# Interface edits in a minibinder against a Variovorax carboxymuconolactone decarboxylase-like protein

A tryptophan in the target's C-terminal tail stood out in a site otherwise made largely of helices. The target was a carboxymuconolactone decarboxylase-like domain-containing protein from Variovorax, possibly a single domain of it, and the design was a 68-residue minibinder. All structures and outcomes here were computed, with no binding measurements behind them.

Target sequence: MSAPPNIASAVVTLHRCVAQAGLGADLIGLARLRVAQIHRCDARIDTHFLSLIGASVSMEKLASVAHWRESGTALAPSEQATLAWAEALAPRTAPPISDALHQQIAAVLGHEQLVGLSLAIALENALSRTRWP

Starting binder: DPERERRVRRARRKIDRLFRRLPEPDPIAERDANRALDILVGRGAPVEAVEVVMDEILRALALRFGLR

The two are predicted to dock like this:
Amino acid sequence: MSAPPNIASAVVTLHRCVAQAGLGADLIGLARLRVAQIHRCDARIDTHFLSLIGASVSMEKLASVAHWRESGTALAPSEQATLAWAEALAPRTAPPISDALHQQIAAVLGHEQLVGLSLAIALENALSRTRWP
Amino acid sequence: DPERERRVRRARRKIDRLFRRLPEPDPIAERDANRALDILVGRGAPVEAVEVVMDEILRALALRFGLR
Repeated sequence: MSAPPNIASAVVTLHRCVAQAGLGADLIGLARLRVAQIHRCDARIDTHFLSLIGASVSMEKLASVAHWRESGTALAPSEQATLAWAEALAPRTAPPISDALHQQIAAVLGHEQLVGLSLAIALENALSRTRWP
Repeated sequence: DPERERRVRRARRKIDRLFRRLPEPDPIAERDANRALDILVGRGAPVEAVEVVMDEILRALALRFGLR
């Protein structure tokens, strides 16, 4: 299945707007990779993996994303918070976010940055679940 | 296209309803949700795609706000 060209263009534009919210491209990329992994969307996983390699994210870090809770300390606190947030929002069965979790993650990432991250996760959810390019 | 316009207005109303449910205003999140809709519409996305993407955004925001 292929997405219409104008939806792909709109999504790219939205991703770029998210990047201007003050999170580094690496953090947003890690979140997108984790979301694609949660939905088992191989095409999106490969896309994000290659993008992160091109941005010089280490292979150790990339290898730990799917199992970051179990893989020790390969990831910085901001990267762990980013992945935790992706895991909290991405599953279709996700419960509402508790005030405690929201506070914990916002303390690491900042409020405005967390709004942008939430949008990035939502966009990737739409792409990974529908299998649009 | 009147049907497209009607469905876009419905998506905008969903945004408004979500943000009226908040105990405290969040103007950054509201701006960003409305900007996302404006971008999708302005790039000519099919209305079905607009609905899918906006529903995911609003779901993520509702979860973030602790809403059901």

The binder met the target mainly through its second and third helices. Each trial edited the best design so far, called the reference, and was compared with it. Edits were carried forward only where stated.

## Trial 1: R31→H/A45→R

Applied to the starting design, R31→H/A45→R disfavored predicted binding. Binder R31 in helix 2 had grazed target E112, and loop residue A45 had grazed target N6 and I7. The variant could not be placed reliably, and such light contacts did not explain why.

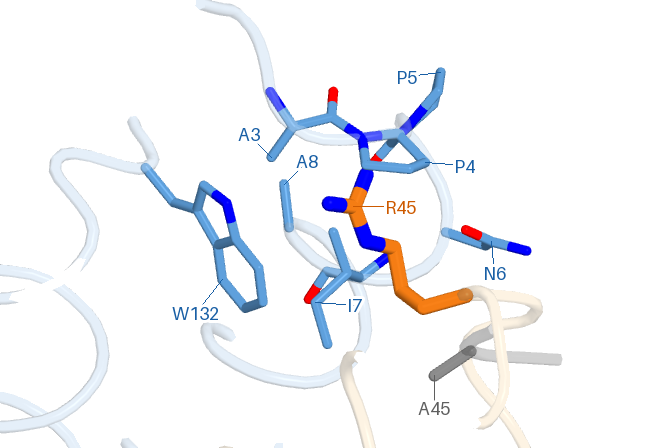
A45→R overlaid on the earlier pose near target N6, I7 and W132, with the old side chain gray, the new one orange and target residues blue. In every panel, a dashed line is a polar contact in that particular model; only those that persist from model to model count as bonds in the text.

## Trial 2: I28→R/R43→N

Under I28→R/R43→N, modelled binding was better, and the variant became the reference. In binder helix 2, R28 formed a salt bridge with target E112 but gave up the isoleucine's contact with V115. The shorter N43 kept a hydrogen bond to target S9 and contact with A10, while losing T13. Either charge pairing or a more compact polar side chain could have helped.

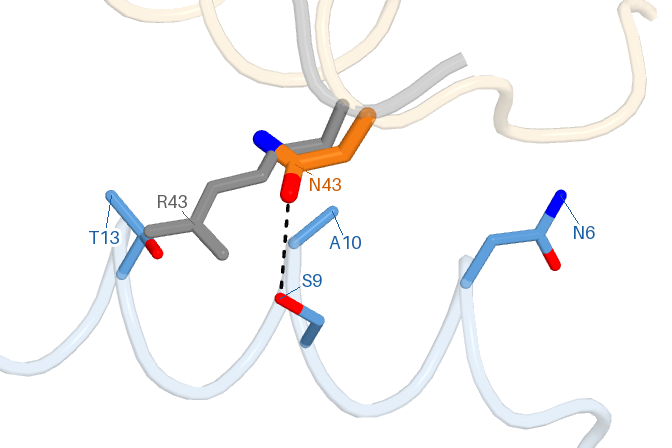
R43→N beside target N6, S9, A10 and T13.

## Trial 3: R28→Y

Following R28→Y, the binder was expected to bind far less tightly. No dependable pose emerged. Tyrosine could not reproduce the salt bridge to target E112, and its rigid ring may also have fitted poorly.

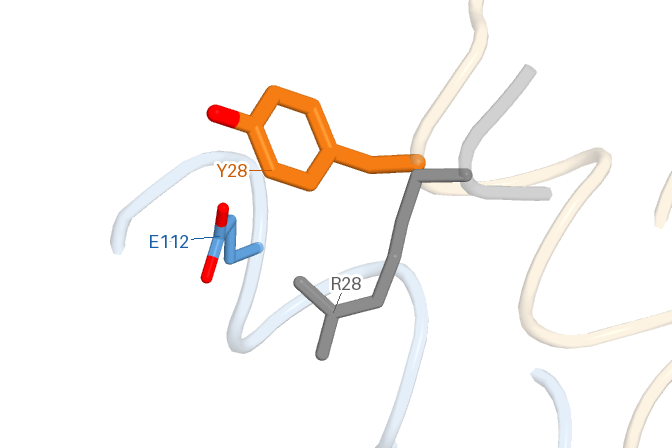
R28→Y beside target E112.

## Trial 4: E56→N/L63→F

E56→N/L63→F was predicted to be strongly affinity-reducing. In binder helix 3, E56 had lain against target A122 and A126, hydrogen-bonded to N125 and paired with R129, while binder L63 had touched target L89. The new pose was uncertain, leaving both lost charge and added bulk as possible causes.

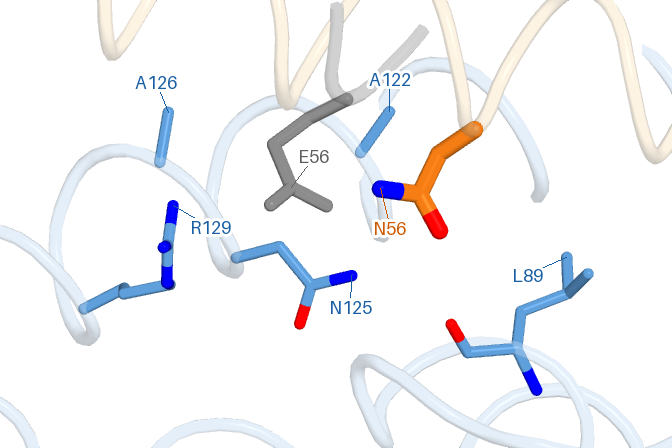
E56→N near target A122, N125, A126 and R129.

## Trial 5: L61→V

L61→V greatly weakened computed binding. Binder L61 in helix 3 had rested on target L119, and the variant had no well-defined placement. Valine, shorter and less favorable in helices, probably could not maintain that hydrophobic contact.

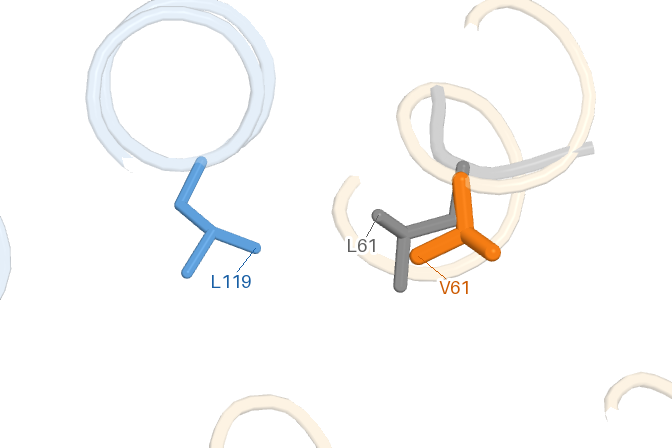
L61→V overlaid on the earlier pose beside target L119.

## Trial 6: A49→S/E56→D

The prediction for A49→S/E56→D was severely impaired binding, with no reliable pose. Serine added polarity where binder A49 had met target W132. Aspartate kept the charge of binder E56 but may have been too short for target N125 and R129.

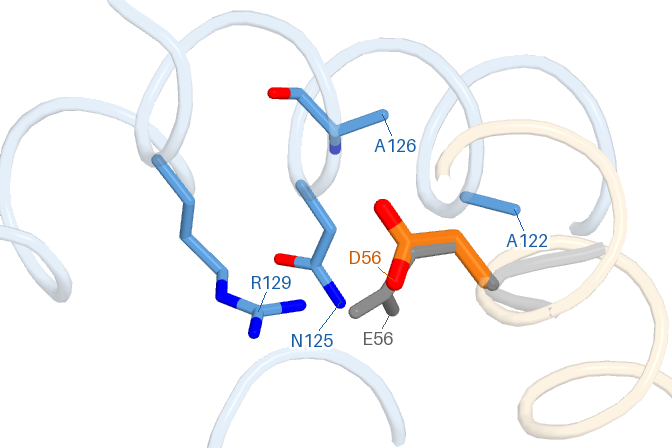
E56→D overlaid on the earlier pose near target N125 and R129.

## Trial 7: A49→F

Applied to the reference, A49→F strongly favored predicted binding and was carried forward. Alanine at this helix 3 position had reached only target W132, whereas phenylalanine also reached I7, V11 and L127. The ring apparently filled a hydrophobic recess that a methyl group had left open. Binder E48 also gained contact with target W132, and binder R35 with target V18.

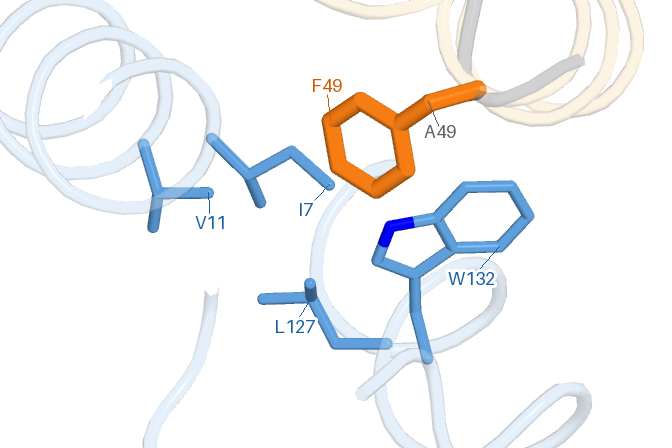
A49→F among target I7, V11, L127 and W132.

## Trial 8: D26→L/E56→W

Under D26→L/E56→W, modelled binding was far worse. Binder loop position 26 made no persistent contact before or after. W56 spread across the glutamate's patch and reached target R92, but lost the hydrogen bond to N125 and the salt bridge to R129. Broader packing seemed a poor substitute for those polar interactions.

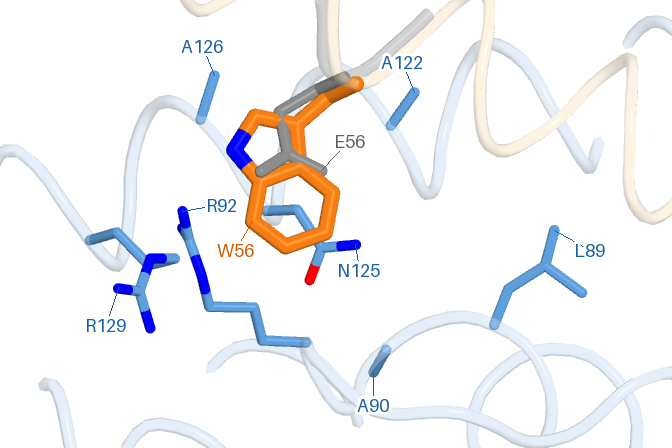
E56→W near target R92, N125 and R129.

## Trial 9: E56→N/L61→I

Following E56→N/L61→I, the binder was expected to bind much less tightly. N56 hydrogen-bonded to target N125 and R129 but offered no opposing charge, and I61 lost steady contact with target L119. Like valine, isoleucine branches next to the backbone, suggesting that leucine's shape mattered, although either edit could have caused the decline.

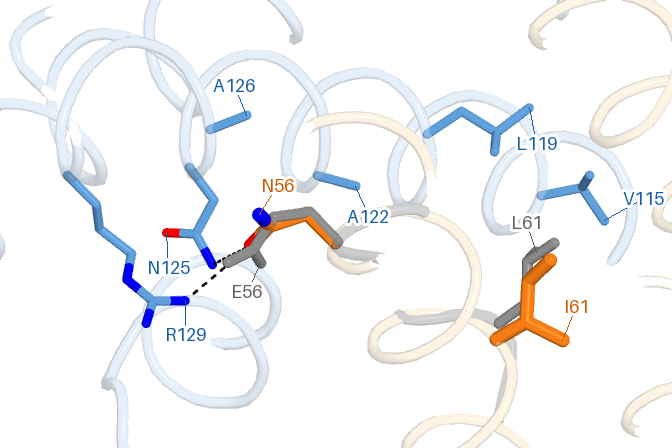
E56→N/L61→I near target L119, N125 and R129.

## Trial 10: I39→T/E56→F

I39→T/E56→F was computed to be sharply affinity-reducing, and its pose was unresolved. Binder I39 in helix 2 had covered target T13 and L14, where threonine offered less nonpolar surface. Phenylalanine again removed the acidic partner of target R129.

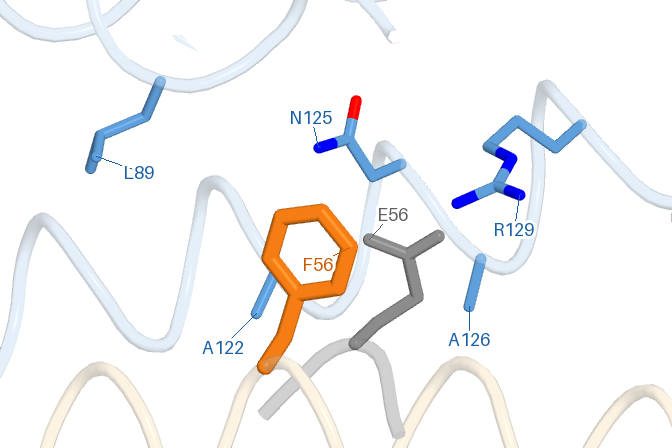
E56→F near target L89, N125 and R129.

## Trial 11: I39→S/L40→F

I39→S/L40→F weakened predicted binding substantially. Both helix 2 positions lost target L14: the small S39 retained only target T13, and the bulky F40 met target A10 instead. Binder F49 also lost target V11. New contacts from helix 3 apparently did not make up for the disturbed hydrophobic packing.

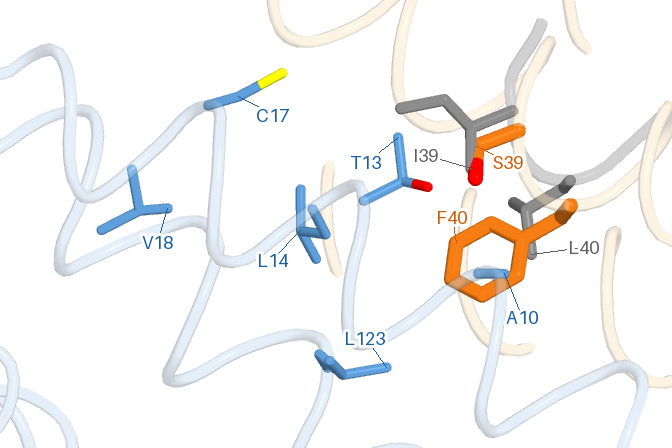
I39→S/L40→F near target A10, T13 and L14.

## Trial 12: D32→M

The prediction for D32→M was essentially unaltered binding, so the reference stood. Binder D32 in helix 2 had only brushed target V18 and L119, whereas methionine settled against V115 and L119. Contacts elsewhere were both gained and lost, which may have cancelled any benefit.

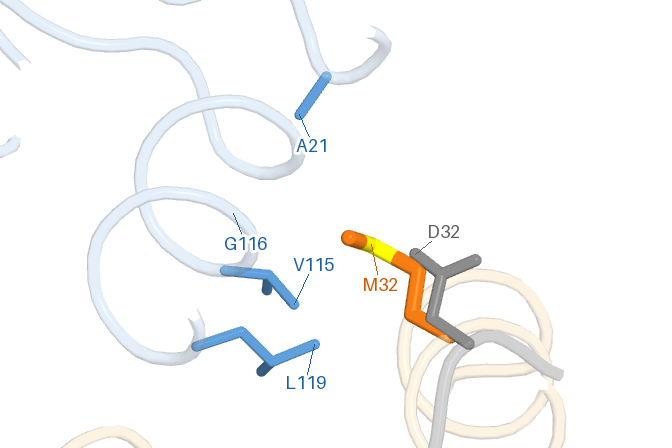
D32→M near target V115 and L119.

## Trial 13: G44→A

Applied to the reference, G44→A was roughly neutral for predicted binding and was not retained. This binder loop residue hydrogen-bonded to target N6 through its backbone, an interaction that survived the added methyl group.

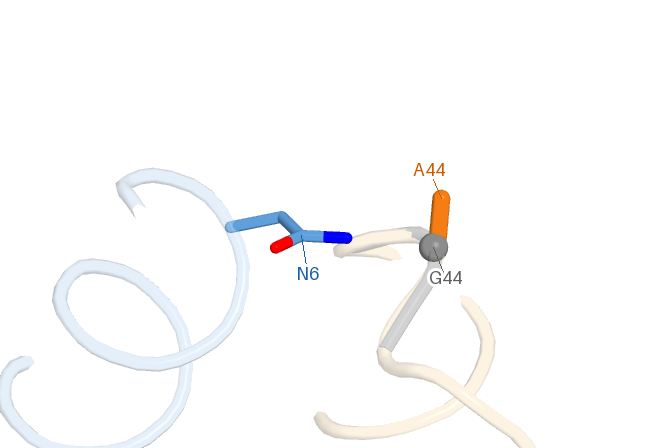
G44→A beside target N6.

## Trial 14: N43→R/R59→W

Under N43→R/R59→W, computed binding was far worse. Binder R43 regained target T13 but brought its positive charge near target R16. In helix 3, R59 had hydrogen-bonded to the backbone of target L89 and P91, a region that tryptophan merely skimmed. Repulsion and lost hydrogen bonds were both plausible causes.

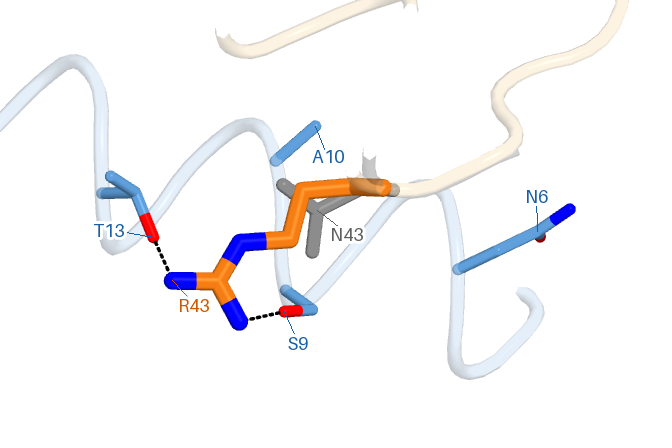
N43→R beside target S9, A10 and T13.

## Trial 15: I39→W/V53→A

Following I39→W/V53→A, much looser binding was expected, and no trustworthy pose was found. Tryptophan may have crowded target T13 and L14, while alanine may have left a gap where binder V53 in helix 3 had met target L123.

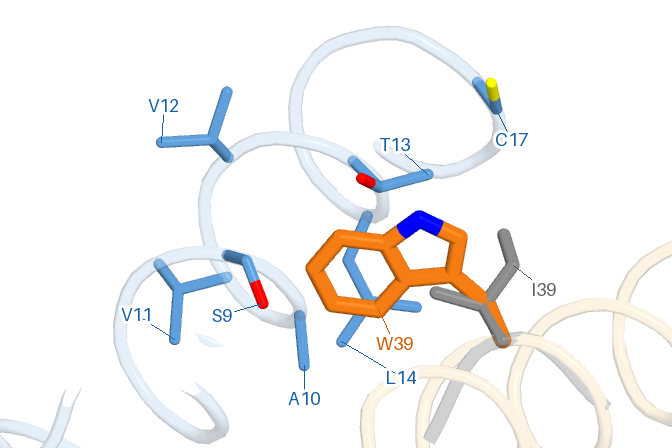
I39→W overlaid on the earlier pose near target T13, L14 and C17.

## Trial 16: D32→Y/R35→Y

D32→Y/R35→Y was predicted to be affinity-reducing. In binder helix 2, Y32 lay against target C17, A21 and L119, while Y35 kept target C17 but lost V18. With packing both added and removed, the contacts gave no clear explanation.

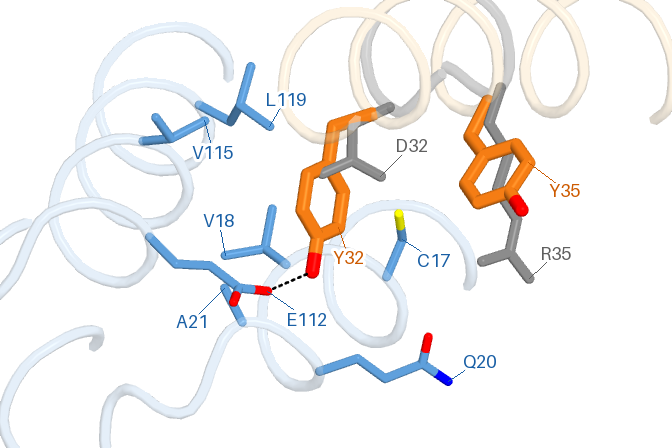
D32→Y/R35→Y near target C17, V18, A21 and L119.

## Trial 17: V53→M

V53→M greatly weakened modelled binding. The binder's compact valine had sat against target L123, and the variant could not be positioned with confidence. The space was probably too tight for the longer methionine, despite its hydrophobic character.

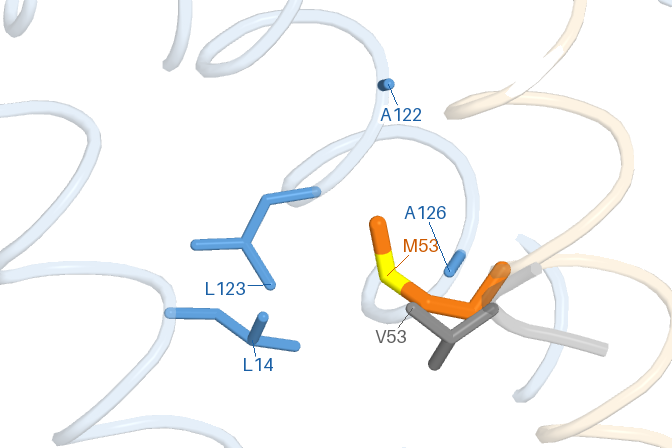
V53→M near target L14, L123 and A126.

## Trial 18: A36→G

The prediction for A36→G was impaired binding. Binder A36 had lightly touched target L14 and V18, and glycine kept only the former. Because the lost contact was slight, glycine's tendency to destabilize helices may also have counted in helix 2.

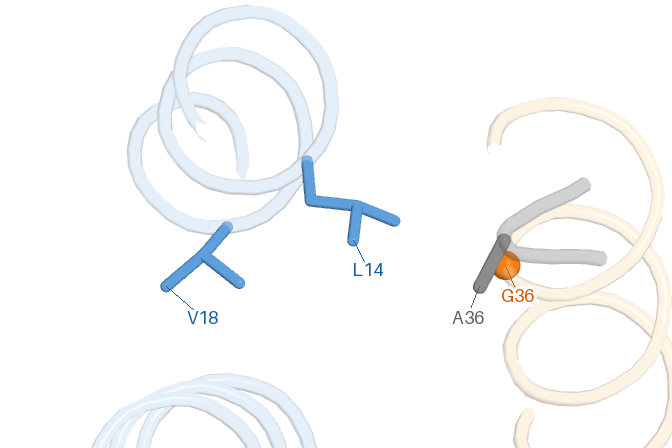
A36→G beside target L14 and V18.

## Trial 19: R28→I/R64→L

Applied to the reference, R28→I/R64→L favored predicted binding and was retained. In helix 3, L64 kept target W85 and exchanged the arginine's hydrogen bonds to H102 and the H111 backbone for nonpolar contact with L114. Binder I28 lay against target H111 and E112. Binder R31 took over the salt bridge to target E112, and binder D26 gained a hydrogen bond to target H111. Leucine may have suited its hydrophobic neighbors better, but neither edit was tested alone.

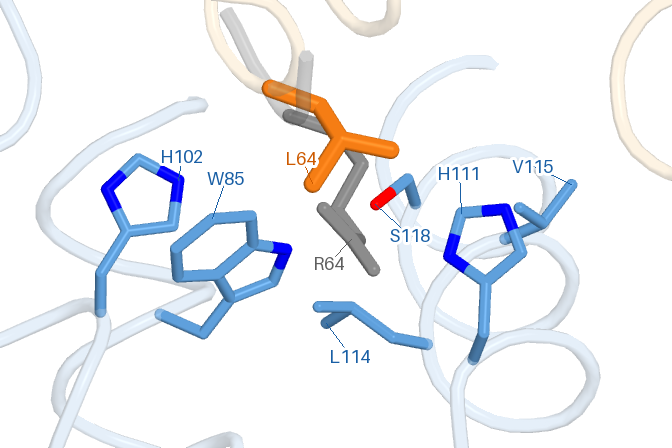
R64→L near target W85, H102, H111 and L114.

## R43→N/A49→F/R64→L

The design from trial 19 was the best overall, with a confidently modelled interface and far better predicted binding than the start. Position 28 had returned to isoleucine, leaving R43→N/A49→F/R64→L as the net change.

Final binder: DPERERRVRRARRKIDRLFRRLPEPDPIAERDANRALDILVGNGAPVEFVEVVMDEILRALALLFGLR

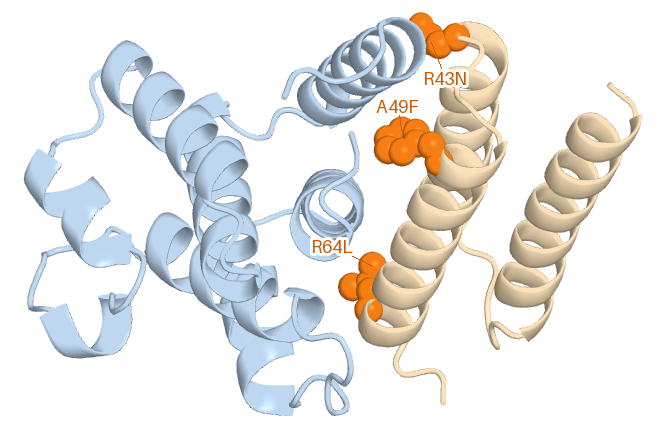
The final complex, with the target pale blue, the binder pale orange and side chains differing from the start as orange spheres.

## What the predictions favored

The predictions favored a hydrophobic binder face with closely matched side chains. The clearest gain came from phenylalanine at 49, against target I7, V11, L127 and W132. Single edits also supported a compact valine at 53 against target L123, leucine at 61 against target L119, and alanine over glycine at 36. Evidence for I39 and L40 on target L14, and for L64 beside target W85 and L114, came only from paired edits.

Among polar binder residues, the predictions favored glutamate at 56, facing target N125 and R129. Every replacement fared far worse, though always alongside another edit. Paired edits likewise pointed to asparagine at 43 near target S9 and arginine at 59 reaching the target backbone at L89 and P91. Each improved design had a salt bridge to target E112, from binder position 28 or 31.

The changes to avoid were tyrosine at binder position 28, altered length or branching at the closely packed aliphatic positions, and loss of charge or reach at 56. Added nonpolar surface was not enough in itself, since methionine at 32 and alanine at 44 brought no predicted gain.